# Shaping a nanobody against a RelE/ParE family toxin

The starting design is a nanobody of 119 residues for which modelling finds no reliable way to sit on its target, a RelE/ParE family toxin from a type II toxin-antitoxin system.

Target sequence: MYSLEVERSCEAVIRKRCKKNKVLREALEKKIKQVLVNPHAFKPLRAPLENTWRVHILGSFVLIYDIDEKRKVVRLLKFAHHDEAYD

Starting nanobody: QVQLVESGGGLVQAGGSLRLSCAASGSSFRPILMGWYRQAPGKQRELVAAITFLGSTNYADSVKGRFTISRDNAKNTVYLQMNSLKPGDTAVYYCNLNTGFGAPEYDYWGQGTQVTVSS

Folding the sequences together gives this model.
């Protein structure tokens, strides 16, 4: 199982959106567990976002991460509503 | 190397309060779970409270309504507010963190802090 790191701006967004939303919080916890068990099982992004992966949360949100294979670490880079994820 | 530093234990009279703190250092990793276990003499170590990195909590039935767990992810620190303490809460309290959703091979433990509740 990979260890977790969270980019500071990503953590702030996650905290804000999950503060009073138990359904989203639980869905995100479940998905992050799946990612840490097998981070290569999800869809990789293409250039210019090479070496990043994307997962959907509740159909409305996207979580973007990369993998540091040397340290066995998944780094959460962005959490955003689907309409905002690709700005 | 992850290091856990507990504080806040001590002697208190029944009905009193204590606040335990535990800071994790030596790693940039976000612990998935942080929590507190306790062990009284001659008894098995038992879960008191745990909190996920997103704020979901779990409490032992014996402490519900009296104890509150919280965490500060920026500091990798977990707190246990213990109110309405009873002599039965007397134990060594161990800070725990886990990087693997509860699997024992990902556990890290503090050295423990004594809490003694006199009647």
């Amino acid at each position: 199982m990979y260890s977790l790191e969270v980019e500071r701006s990503c953590e702030a967004v996650i905290r804000k959106r999950c503060k009073k939303n138990k359904v989203l919080r639980e869905a995100l916890e479940k998905k992050i567990k799946q990612v840490l068990v097998n981070p290569h099982a999800f869809k990789p992004l293409r250039a210019p976002l090479e070496n990043t992966w994307r997962v959907h949360i509740l159909g409305s949100f996207v979580l973007i991460y990369d993998i540091d294979e040397k340290r066995k670490v998944v780094r959460l880079l962005k959490f955003a509503h689907h309409d905002e994820a690709y700005d | 190397q992850v290091q856990l530093v507990e504080s806040g234990g001590g002697l208190v009279q029944a009905g009193g309060s204590l606040r335990l703190s535990c800071a994790a250092s030596g790693s940039s990793f976000r612990p998935i779970l942080m929590g507190w276990y306790r062990q009284a003499p001659g008894k098995q170590r038992e879960l008191v409270a745990a909190i996920t990195f997103l704020g979901s909590t779990n409490y032992a039935d014996s402490v519900k309504g009296r104890f509150t767990i919280s965490r500060d992810n920026a500091k990798n620190t977990v707190y246990l507010q213990m109110n309405s303490l009873k002599p039965g809460d007397t134990a060594v309290y161990y800070c725990n963190l886990n990087t693997g959703f509860g699997a024992p091979e990902y556990d890290y433990w503090g050295q423990g802090t004594q809490v003694t509740v006199s009647s």

Every structure and binding outcome here comes from prediction, and none from measurement. Residues are numbered sequentially along each chain, without an antibody numbering scheme. Each round alters the template, meaning the best design so far, in its binding loops, CDR1, CDR2 and CDR3.

## The CDR1 loop

Round 1 makes three adjacent substitutions, S28T, F29A and R30V. Without a settled pose, the original residues have no assignable contacts. The predicted verdict is a gain, and all three enter the template.

Thr28 hydrogen-bonds to target Glu5, and Ala29 grazes target Ser3 and Leu4. Val30 rests against target Leu4, and their backbones share a hydrogen bond. These target residues lie in a strand, so the extended backbone favored by threonine and valine may help, although no single substitution can take the credit.

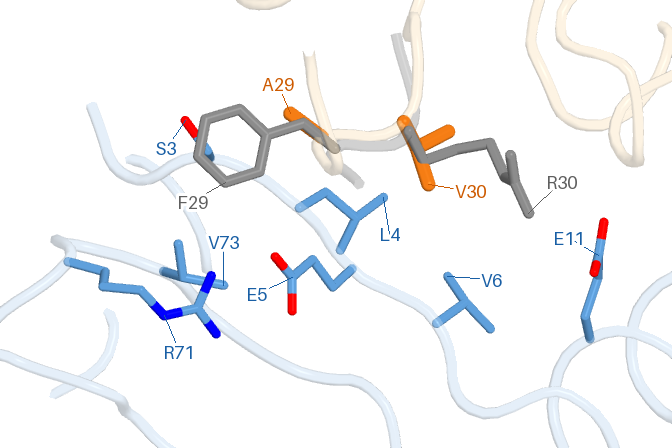
R30V and F29A beside target Ser3, Leu4, Glu5 and Val6, with old side chains in gray, new ones in orange and target residues in blue. Here and below, any dashes link polar atoms that lie close in one sampled model; the text goes by what most predictions agree on, which may be fewer bonds.

## The CDR3 loop

Round 2 introduces Y106F. Tyr106 lies against target Met1, in the N-terminal loop, and hydrogen-bonds to its backbone. Predicted affinity rises relative to the template, and Phe106 is kept.

The ring still meets target Met1 despite losing its hydroxyl. Perhaps the hydrogen bond does not repay the cost of taking that polar group out of water.

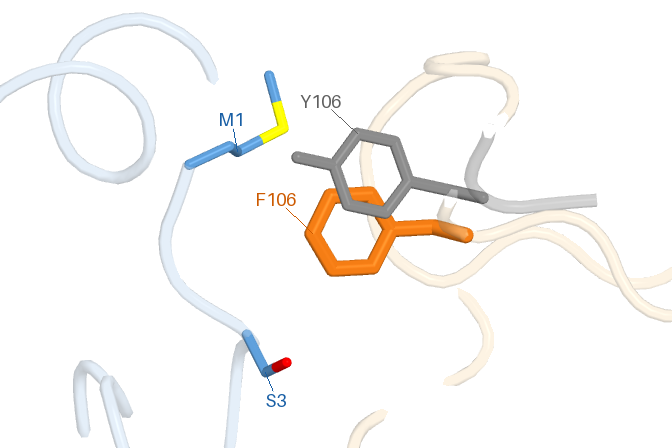
Y106F with target Met1 and Ser3.

Round 3 makes T99L, replacing a threonine that has no persistent contact with the target. The modelled interaction gains strength, and Leu99 is carried forward.

At this stage leucine has no steady partner on the target either, so contacts do not explain the gain.

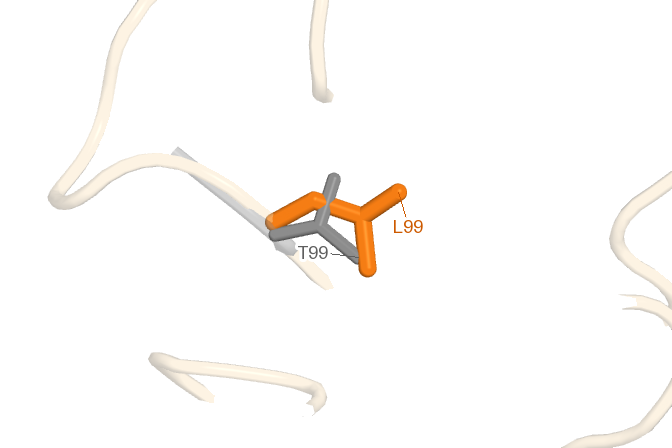
T99L, with no target residue near enough to draw.

Round 4 combines F101Y and G102D. Phe101 lies across a helical surface formed by target Glu29, Ile32, Lys33 and Leu36, while Gly102 makes no lasting contact. In the prediction, this mutant looks like a large step backward and is set aside.

Tyr101 retains only target Lys33 and Leu36. The binder's Ile32 reaches target Leu36, but Val30 loses its packing against target Leu4, and Leu54 loses a backbone hydrogen bond with target Arg25. Aspartate may restrict a loop that needs glycine's flexibility, but this round cannot separate the two substitutions.

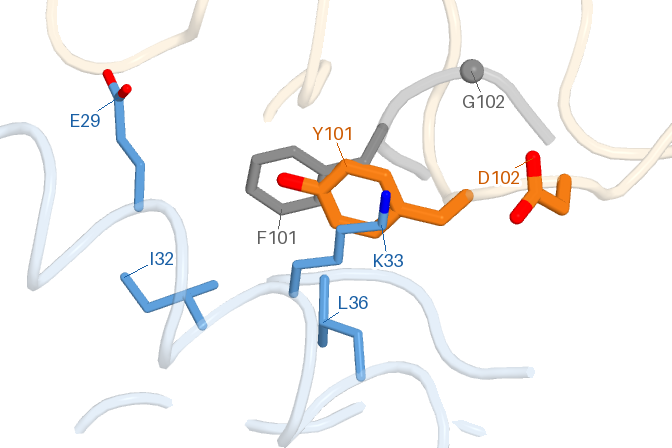
F101Y and G102D with target Glu29, Ile32, Lys33 and Leu36.

Round 5 pairs T28G in CDR1 with F106I. Thr28 hydrogen-bonds to target Glu5, and Phe106 now covers target Met1 and Tyr2. In silico, the pair looks like a downgrade, so the template stands.

Gly28 only brushes target Glu5, Ile106 hardly reaches target Met1, and the backbone hydrogen bond between Leu54 and target Arg25 disappears. Losing either the hydroxyl or the broad ring could account for the decline.

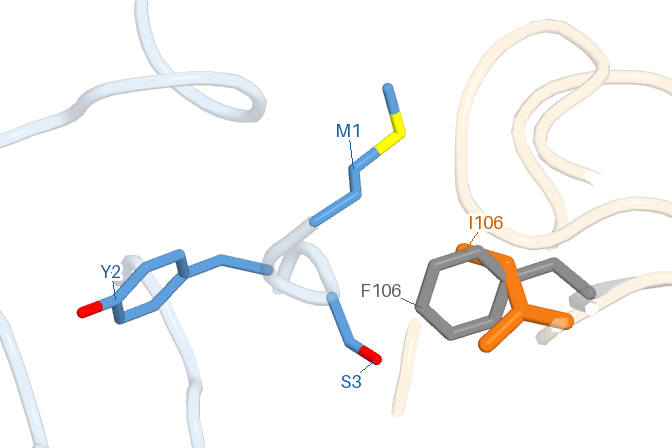
F106I with target Met1, Tyr2 and Ser3.

## CDR2 and CDR3 at the target's helices

Round 6 joins F53W in CDR2 with F101Y. Phe53 touches target Leu4 and Ile32, and Phe101 rests on target Glu29, Ile32, Lys33 and Leu36. The computed verdict is a gain, and both substitutions are retained.

The larger Trp53 spans strand and helix, contacting target Leu4, Val6 and Ile14 and making a backbone hydrogen bond with target Arg15. Tyr101 gives up target Leu36 but adds a hydrogen bond to target Glu29. Nearby, Leu54 gains target Ile14 while losing target Leu28 and its bond with target Arg25. Ser56 now bonds to that arginine, and the binder's Asn73 meets target Arg15.

Either substitution could drive the gain. Tyr101 is at least acceptable in this setting, which casts suspicion on Asp102 in round 4.

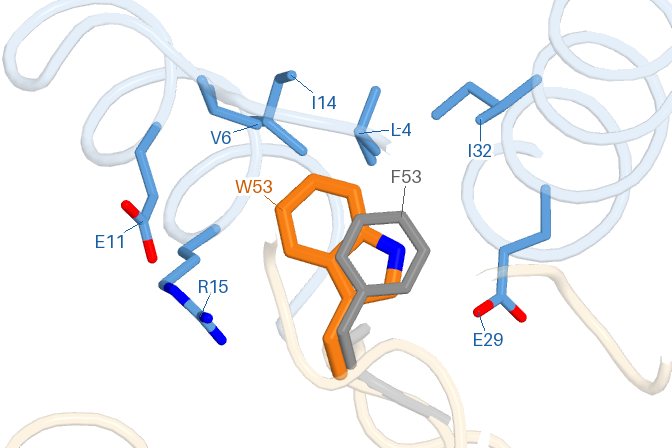
F53W among target Leu4, Val6, Ile14, Arg15 and Ile32.

Round 7 tests Y101L. Tyr101 hydrogen-bonds to target Glu29 and lies against it and target Ile32 and Lys33. Predicted affinity falls sharply, and tyrosine stays.

The variant has no dependable pose. Since both phenylalanine and tyrosine support one, this surface probably needs the reach and flat face of an aromatic ring, which leucine lacks.

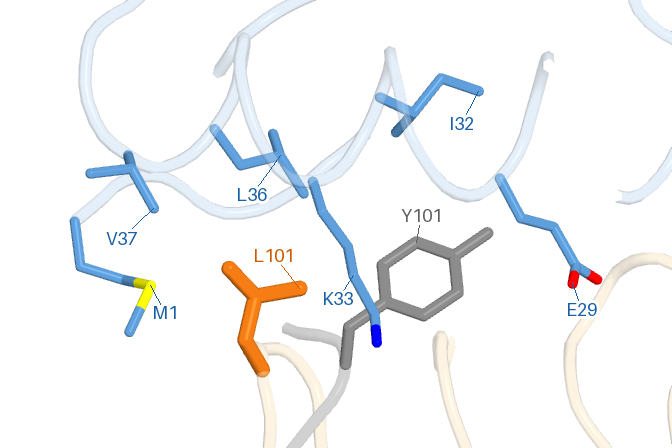
Y101L near target Glu29, Ile32, Lys33 and Leu36.

Round 8 makes L54S in CDR2, where Leu54 nestles among target Ile14, Arg25 and Glu29. The modelled interaction loses much of its strength, and the substitution is dropped.

The nanobody can no longer be placed with confidence. Even arginine and glutamate offer nonpolar stretches along their side chains, and serine is probably too small and polar to cover these and the isoleucine.

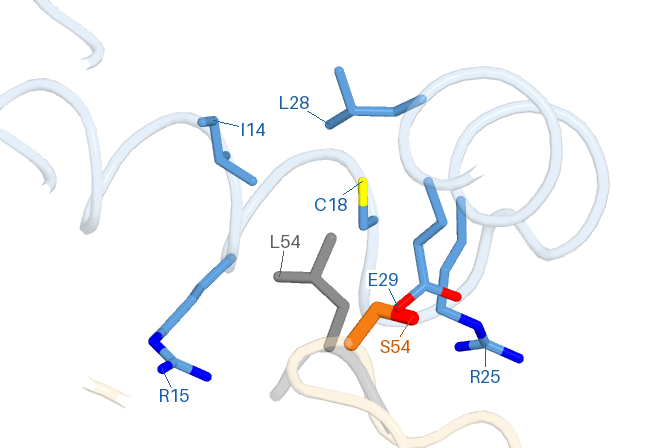
L54S laid onto the template's pose, with target Ile14, Arg25, Leu28 and Glu29.

## The target's strand and polar helical patch

Round 9 changes all three loops with A29V, S56Y and F106L. Ala29 lightly touches target Ser3, Leu4 and Glu5; Ser56 hydrogen-bonds to target Arg25 and Glu29; and Phe106 covers target Met1, Tyr2 and Ser3. The mutant is predicted to be a large step backward and is not kept.

Val29 sits more fully on the strand, but Tyr56 merely skims target Arg25, Glu26 and Glu29, and Leu106 holds only target Met1. The lost hydrogen bonds and ring contacts plausibly outweigh any benefit from valine.

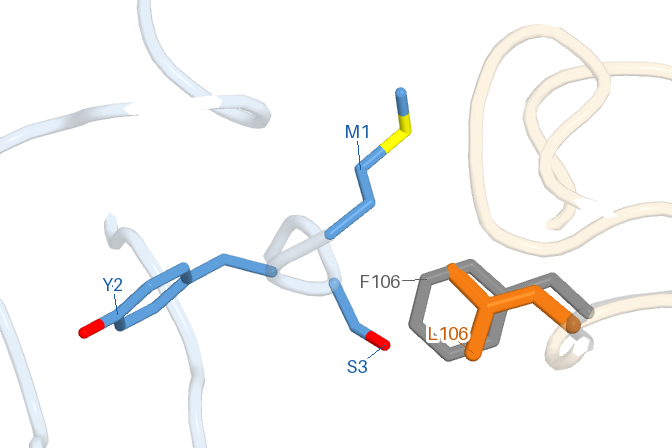
F106L with target Met1, Tyr2 and Ser3.

Round 10 introduces V30Y. Val30 leans on target Leu4 and pairs with its backbone. Checked in silico, this looks like a major downgrade, and valine remains.

Tyr30 preserves both interactions, rests on target Glu11, and hydrogen-bonds to target Glu11 and Arg15, while Thr28 loses its bond to target Glu5. These contacts do not readily explain so large a loss, though the bulky ring may strain the fit of CDR1. Additional contacts need not mean a better design.

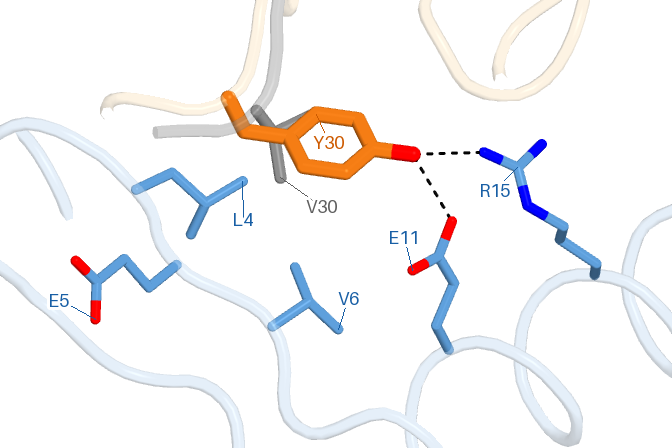
V30Y with target Leu4, Glu5, Glu11 and Arg15.

Round 11 makes S56Q, lengthening the side chain that hydrogen-bonds to both target Arg25 and Glu29. The predicted verdict is a loss, so serine stays.

Gln56 lies along target Arg25, Glu26 and Glu29 but bonds only to the last. As round 9 also suggests, a short side chain seems better placed to bridge the two opposite charges.

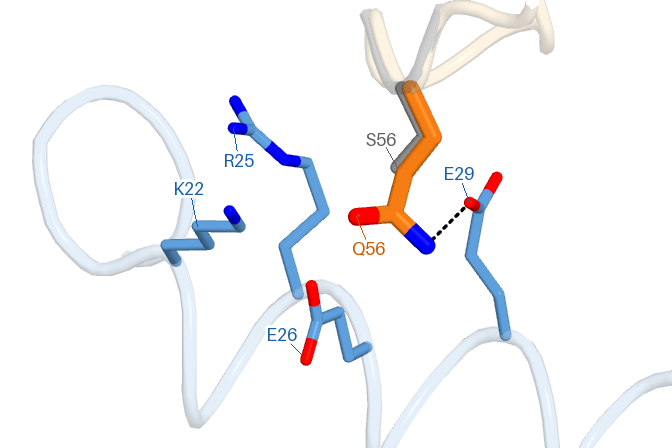
S56Q with target Lys22, Arg25, Glu26 and Glu29.

Round 12 combines V30W with E105Y in CDR3. Val30 engages target Leu4 through packing and a backbone bond, whereas Glu105 just reaches target Met1. Expected affinity falls steeply, and neither substitution is adopted.

No trustworthy pose emerges. Excess bulk at position 30 would agree with round 10, although Tyr105 may contribute.

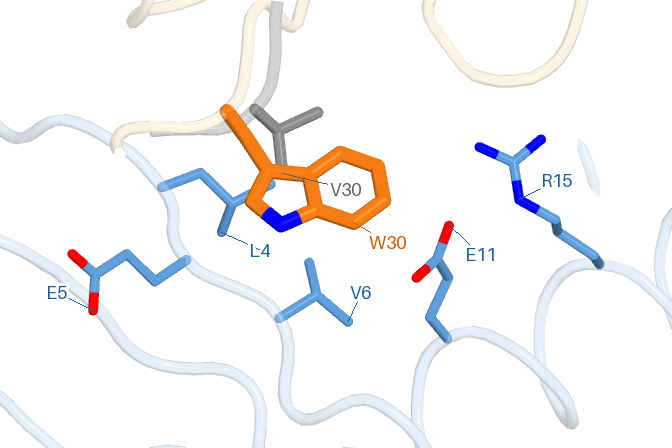
V30W near target Leu4, Glu5, Val6, Glu11 and Arg15.

## The centers of CDR2 and CDR1

Round 13 brings together V30A, T52R and L54Y. Val30 pairs with target Leu4, Thr52 touches and hydrogen-bonds to target Glu29, and Leu54 contacts target Ile14, Arg25 and Glu29. The computed interaction is far weaker than that of the template, which is retained.

Again the pose is uncertain. Arginine might seem a natural partner for glutamate, but two enlarged side chains could crowd CDR2, while alanine offers the strand less surface. Their effects cannot be separated.

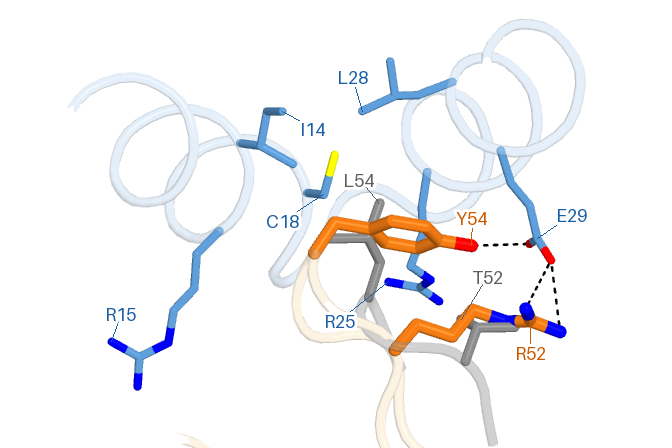
L54Y and T52R near target Ile14, Arg25, Leu28 and Glu29.

Round 14 tests W53Y. Trp53 contacts target Leu4, Val6 and Ile14 and has a backbone hydrogen bond with target Arg15. The mutant looks like a long step backward in the model, and tryptophan stays.

Tyr53 keeps only target Val6. Leu54 trades target Ile14 for Leu28, Ser56 loses its bond to target Arg25, and Asn73 leaves target Arg15, although Tyr101 gains target Leu36. Much of round 6 is thus reversed, suggesting that tryptophan's double ring also positions its neighbors.

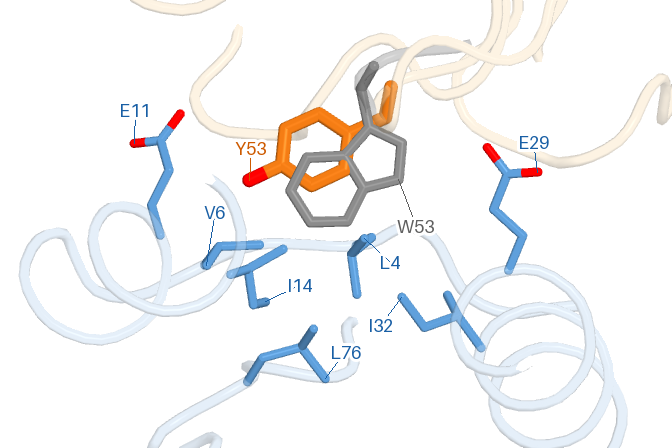
W53Y among target Leu4, Val6, Ile14 and Ile32.

Round 15 makes L54Q at the leucine lying among target Ile14, Arg25 and Glu29. In silico, it looks like a severe downgrade and is discarded.

As with serine, modelling cannot settle on a pose. Glutamine has ample length, so the two results together point to a need for nonpolar character.

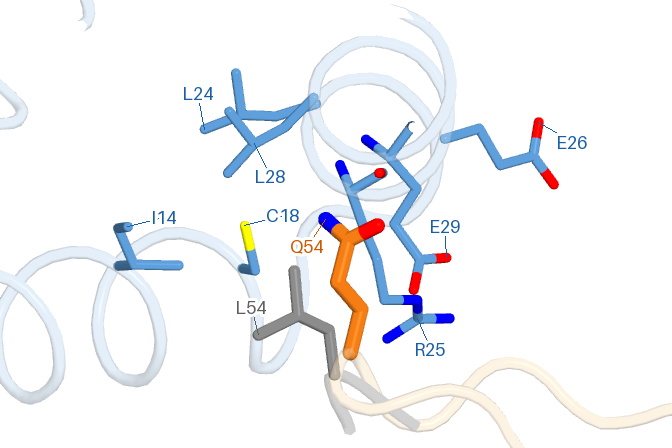
L54Q laid onto the template's pose, with target Ile14, Cys18, Arg25 and Glu29.

Round 16 introduces P31N in CDR1, where Pro31 has no stable contact with the target. The predicted verdict is a gain, and Asn31 joins the template.

Asparagine makes no steady contact either. Elsewhere, Glu105 settles against target Met1 and Asn73 loses target Arg15. Removing proline's backbone constraint may relax the loop, but the contacts give no direct explanation.

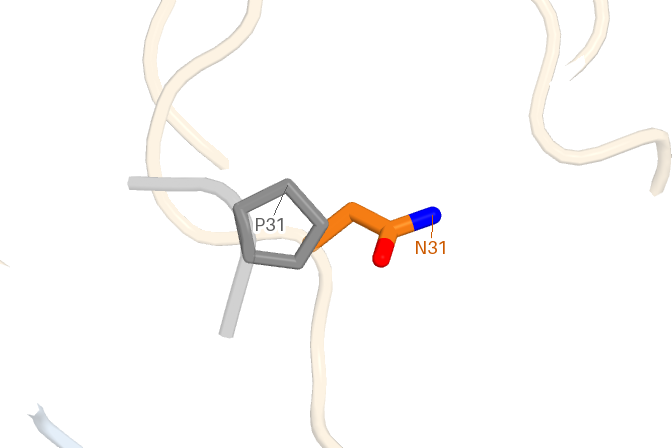
P31N, with no target residue close enough to show.

## The assembled interface

The best design carries S28T, F29A, R30V, P31N, F53W, T99L, F101Y and Y106F. It has a confidently modelled interface and is predicted to bind far better than the starting nanobody.

Final nanobody: QVQLVESGGGLVQAGGSLRLSCAASGSTAVNILMGWYRQAPGKQRELVAAITWLGSTNYADSVKGRFTISRDNAKNTVYLQMNSLKPGDTAVYYCNLNLGYGAPEFDYWGQGTQVTVSS

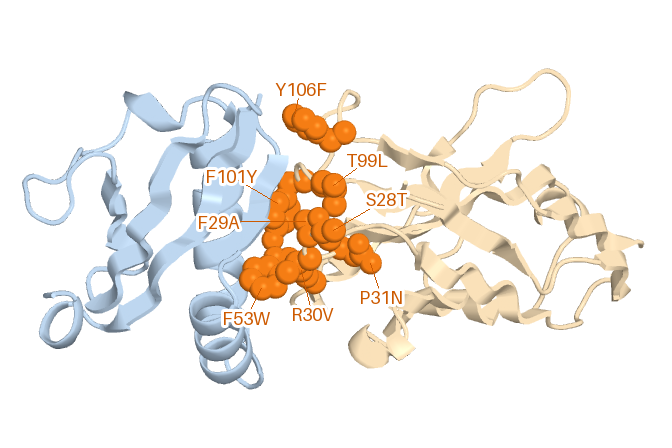
The whole final complex, with the target in pale blue, the binder in pale orange and side chains that differ from the start as orange spheres.

In CDR2, the predictions favor a hydrophobic center flanked by small hydroxyl groups. In the final model, Trp53 lies against target Val6, Glu11, Ile14 and Arg15, and Leu54 against target Ile14, Arg15, Arg25 and Glu29. Thr52 and Ser56 hydrogen-bond to target Glu29, with Ser56 also reaching target Arg25.

In CDR3, they favor aromatic rings at positions 101 and 106. Tyr101 spans target Leu4, Ile32, Lys33 and Leu36 and bonds to target Glu29. Phe106 covers the target's first three residues, with Ala103 and Glu105 joining it at target Met1. Leu99 now pairs with the backbone of target Leu4, a residue that the binder's Ile32 also touches. Thr28 and Val30 are no longer among the main contacts, but the rounds favor compact side chains in that stretch of CDR1, and asparagine over proline at position 31.

The predictions argue against bulky rings at binder position 30, a smaller ring at 53, polar residues at 54, longer side chains at 56 and leucine at 101. Aspartate at 102 and aliphatic residues at 106 are also suspect, although that evidence comes only from combined substitutions.